The target was a DUF86 domain-containing protein from Actinomycetes.

Target sequence: MNGCLCGGTRKRLADILDAAEKIAARVRRGRERYDADEDVQIVLTHLVQVIGEASFRLSSELTGRYRQVPWRQIVGMRHRVVHDYFAVDLDVLWAAASIDVPRLAEQVQGILDELTSHRDGIAGSHAAEDPER

Starting antibody Fv, numbered sequentially along each chain: VH: EVQLVESGGSVVQPGRALRLSCAASGITLRSSNMYWVRQAPGKGLEWLGYILRRLAITYYADSVKGRFTISRDNSKNTLYLQMNSLRIEDTAVYYCAKAYYNPRKNLRAMEVWGQGTTVTVSS VL: QSVLTQPRSVSGSPGQSVTISCTGTSSDGGGLKYVSWYQQHPGKAPKFMIYDNSKRASGVPDRFSGSKSGNTASLIISGLQAEDEADYYCSSDAGDFPAVFGGGTQLTVL

All structures and binding effects described here were predicted, not measured.

## Mutant 1

Binding was evaluated for VH Leu52 to Gln, which was predicted to make little difference. In CDR-H2, the leucine had rested against target Ala105 and Glu106. Glutamine kept the Glu106 contact and hydrogen-bonded to the backbone of target Pro102. As the pose shifted, VH Arg54 gained salt bridges while VH Ile57 lost packing, perhaps an even trade. The starting design remained the reference, the design to beat.

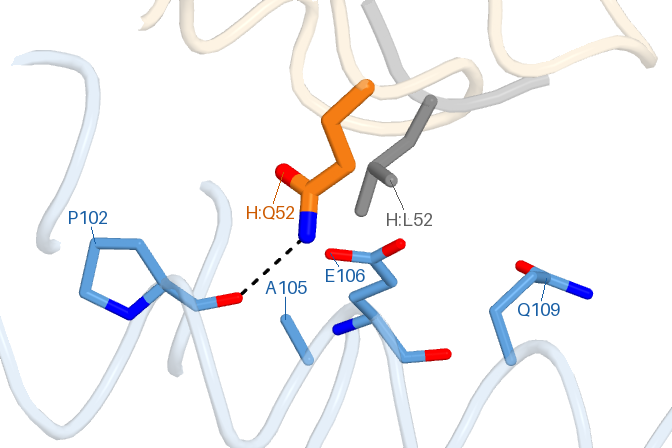
VH Leu52 to Gln, with the old side chain gray, the new one orange, and target Pro102, Ala105, Glu106 and Gln109 blue. Here and below, any dashes link polar atoms that lie close in one sampled model; only those that persist from model to model count as bonds in the text.

## Mutant 2

The mutant combining VH Leu55 to Phe, VH Tyr101 to Glu and VL Ala57 to Thr was predicted to bind far less tightly than the reference. VH Leu55 had touched target Glu21, and VH Tyr101 had lain against target Glu106 and Gly110. A new acid beside Glu106 may have been repelled, but no reliable pose emerged to show this.

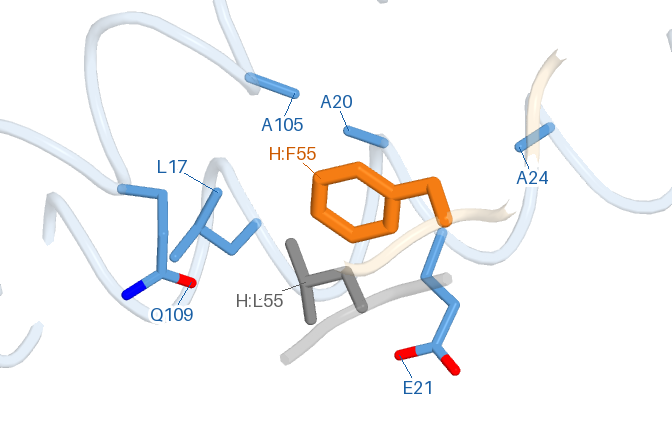
VH Leu55 to Phe near target Leu17, Ala20, Glu21 and Ala24.

## Mutant 3

As a result of VH Tyr100 to Lys and VH Lys105 to Tyr, much predicted affinity was lost. In CDR-H3, the tyrosine had made no stable target contact and the lysine had only grazed target Gln68. The mutant could not be placed with confidence, and these sparse contacts did not explain why.

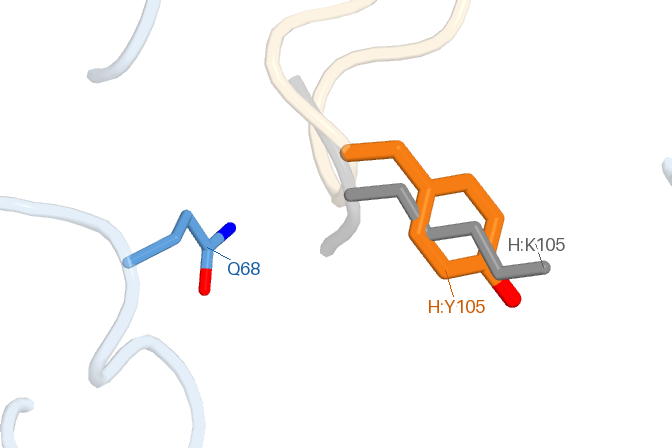
VH Lys105 to Tyr beside target Gln68.

## Mutant 4

Consider VH Asn33 to Thr, Arg53 to Tyr and Tyr59 to Asn, which together worsened modelled binding. Threonine preserved a hydrogen bond to target Gln109. VH Tyr53 replaced a salt bridge to target Asp113 with a hydrogen bond, and VH Asn59 lacked the old bond to the backbone of target Pro102. VH Tyr50 also lost its bond to target Glu106, so weaker polar anchoring was a plausible cause.

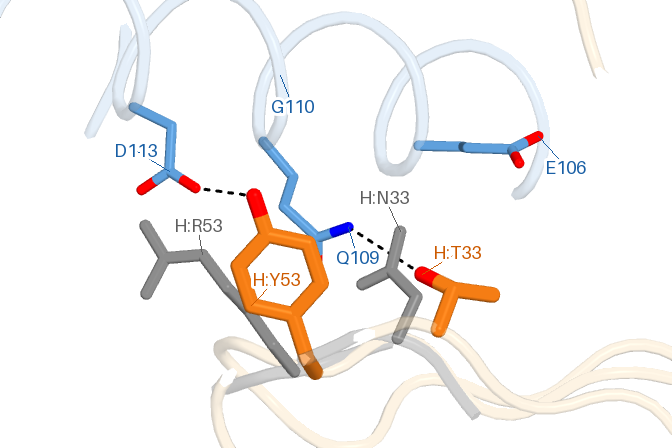
VH Arg53 to Tyr and Asn33 to Thr with target Glu106, Gln109, Gly110 and Asp113.

## Mutant 5

After VH Leu52 to Ala, predicted affinity was lower. Packing against target Ala105 and Glu106 vanished, the pose moved, and VH Asn33 and Tyr59 lost their hydrogen bonds. Since glutamine had been tolerated, this position probably needed reach more than strict hydrophobicity.

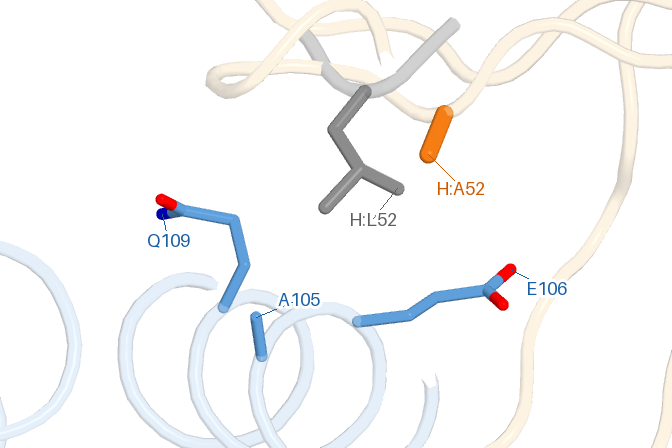
VH Leu52 to Ala near target Ala105, Glu106 and Gln109.

## Mutant 6

Binding was computed for VH Ile57 to Asn, VH Asn106 to Thr and VL Arg56 to Ile, which together hurt it badly. VH Ile57 had covered target Ala20 and Ala24, and VH Asn106 had met target Gln107. A polar amide may have suited the alanine patch poorly, though the new binding geometry was uncertain.

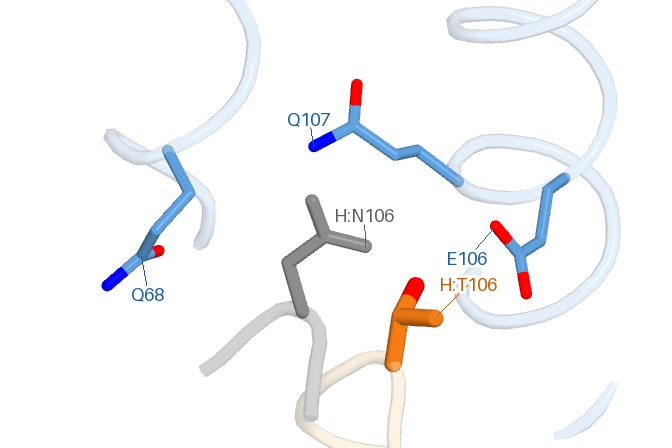
VH Asn106 to Thr, laid onto the reference pose, with target Gln68, Glu106 and Gln107.

## Mutant 7

The VH Glu111 to Gly mutant was predicted to bind more tightly than the reference. The CDR-H3 glutamate had leaned on target Ala127, whereas glycine only brushed target Pro131 and Glu132. The gain may have come from the shifted pose, which gave up some contacts but added hydrogen bonds from VH Ala56 to target Glu21 and from VH Lys98 to target Arg133. This mutant became the reference.

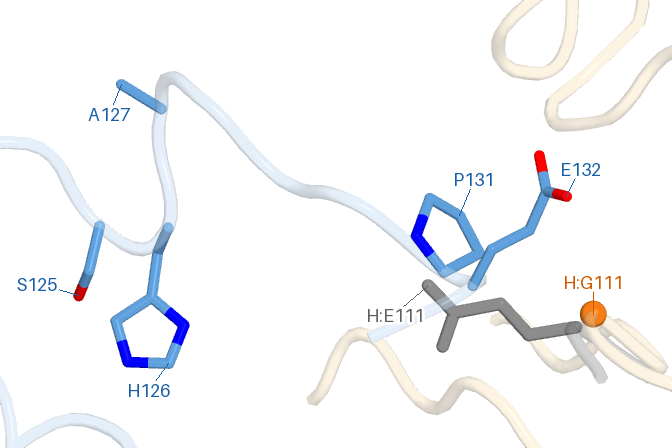
VH Glu111 to Gly near target Ala127, Pro131 and Glu132.

## Mutant 8

With VH Leu52 to Phe, Tyr101 to Asp and Val112 to Pro, predicted affinity fell steeply. The leucine and tyrosine had both contacted target Glu106, and the valine target Glu132. No dependable pose remained. As in mutant 2, an acid replaced VH Tyr101, but crowding by phenylalanine or backbone strain from proline could also have been responsible.

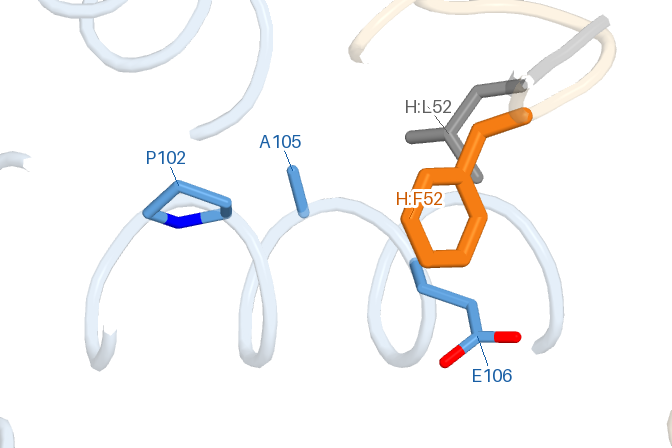
VH Leu52 to Phe, laid onto the reference pose, with target Pro102, Ala105 and Glu106.

## Mutant 9

Consider VH Tyr59 to Arg, which weakened predicted binding. Arginine still touched target Pro102 but lost the hydrogen bond to its backbone, and VH Tyr50 lost its bond to target Glu106. Both losses had also accompanied asparagine in mutant 4, suggesting that tyrosine placed its hydroxyl particularly well.

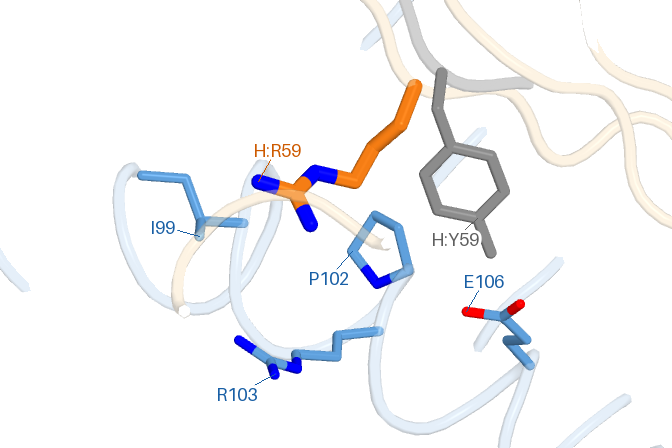
VH Tyr59 to Arg near target Ile99, Pro102, Arg103 and Glu106.

## Mutant 10

After VH Asn102 to Phe, Asn106 to Asp and Gly111 to Glu, computed affinity was higher. VH Asp106 kept contact with target Gln68, left Gln107 and formed a salt bridge with target Arg103. In the shifted pose, the restored VH Glu111 hydrogen-bonded to the backbone of target Ile122, a residue the phenylalanine only skimmed. The new charge pair probably helped, although no edit was isolated. All three entered the reference, undoing mutant 7's edit.

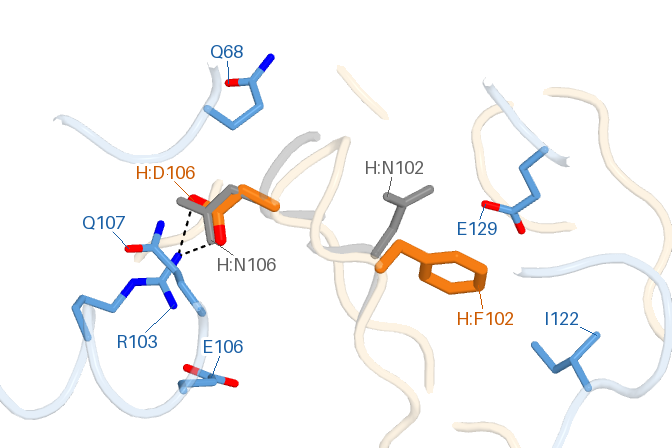
VH Asn106 to Asp and Asn102 to Phe with target Gln68, Arg103, Gln107 and Ile122.

## Mutant 11

Binding was modelled for VH Arg104 to Tyr, VH Arg108 to Lys and VL Gly95 to Leu, which greatly impaired it. The arginines had formed salt bridges with target Glu114 and Glu106, respectively, and the glycine backbone had bonded to target Arg103. Disturbing these links together may explain why no convincing pose was found.

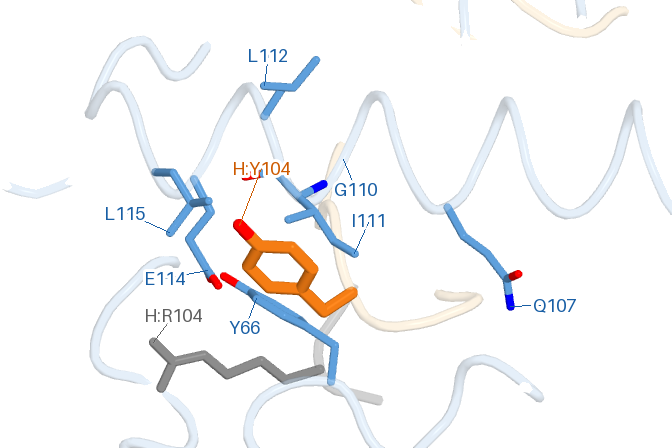
VH Arg104 to Tyr, laid onto the reference pose, with target Tyr66, Ile111 and Glu114.

## Mutant 12

The complex with VH Ala56 to Asp and Leu107 to Tyr was predicted to be tighter than the reference. Alanine had scarcely reached target Arg28, while aspartate settled against it, plausibly helped by opposite charge. VH Ile57 lost its own contact there. VH position 107 made no lasting target contact before or after, though an indirect effect remained possible. Both edits were carried forward.

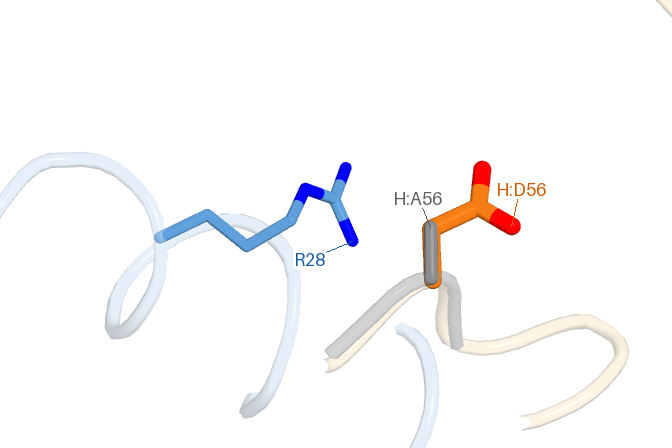
VH Ala56 to Asp beside target Arg28.

## Mutant 13

As a result of VH Arg104 to Lys and Lys105 to Gln, predicted affinity was essentially unchanged. VH Lys104 stayed against target Tyr66 but gave up contacts with Glu114, Pro131 and Arg133, while the glutamine lost contact with target Glu132. Those contacts seemed dispensable here, and the reference stayed as it was.

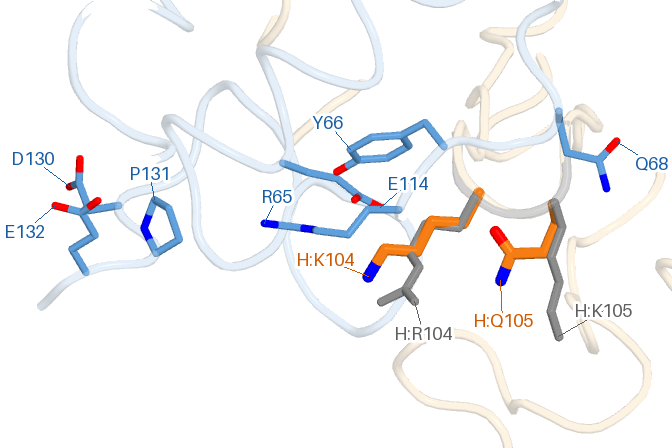
VH Arg104 to Lys and Lys105 to Gln with target Arg65, Tyr66, Gln68, Glu114 and Glu132.

## Mutant 14

Consider VH Asp56 to Gln, VH Lys98 to Asp and VL Gly95 to Gln, which made predicted binding far worse. VH Gln56 exchanged packing on target Arg28 for backbone hydrogen bonds to Glu21 and Arg28. The other two positions had little target contact either way. The pose shifted, and VH Tyr50 lost its bond to target Glu106, but the contacts did not clearly explain so large a drop.

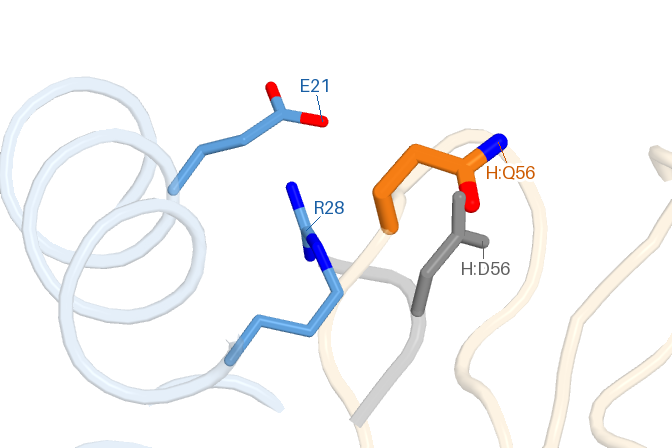
VH Asp56 to Gln near target Glu21 and Arg28.

## The best design

Mutant 12 was the best overall and was predicted to bind far better than the start. It carried VH Ala56 to Asp, Asn102 to Phe, Asn106 to Asp and Leu107 to Tyr.

Final sequence: VH: EVQLVESGGSVVQPGRALRLSCAASGITLRSSNMYWVRQAPGKGLEWLGYILRRLDITYYADSVKGRFTISRDNSKNTLYLQMNSLRIEDTAVYYCAKAYYFPRKDYRAMEVWGQGTTVTVSS VL: QSVLTQPRSVSGSPGQSVTISCTGTSSDGGGLKYVSWYQQHPGKAPKFMIYDNSKRASGVPDRFSGSKSGNTASLIISGLQAEDEADYYCSSDAGDFPAVFGGGTQLTVL

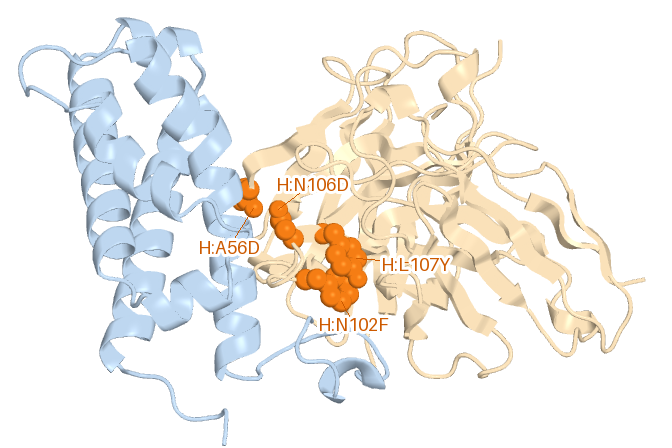
The final complex, with the target pale blue, the binder pale orange and side chains that differ from the start as orange spheres.

The predictions favored an interface carried by CDR-H2 and CDR-H3, with charges matched locally. VH Arg53, Arg54 and Arg108 met target Asp113, the Asp18 and Glu21 pair, and Glu106, respectively, while acids at VH 56 and 106 faced target Arg28 and Arg103. Around target Pro102 and Glu106, they favored tyrosine at VH 59, a side chain with the reach of leucine or glutamine at VH 52, and an intact hydrogen bond from VH Tyr50. VH 104 accepted either arginine or lysine.

The clearest edits to avoid were alanine at VH 52 and arginine at VH 59. Acids at VH 101, a polar residue at VH 57 and loss of arginine at VH 53 or 108 also looked unfavorable, though these were tested only alongside other edits.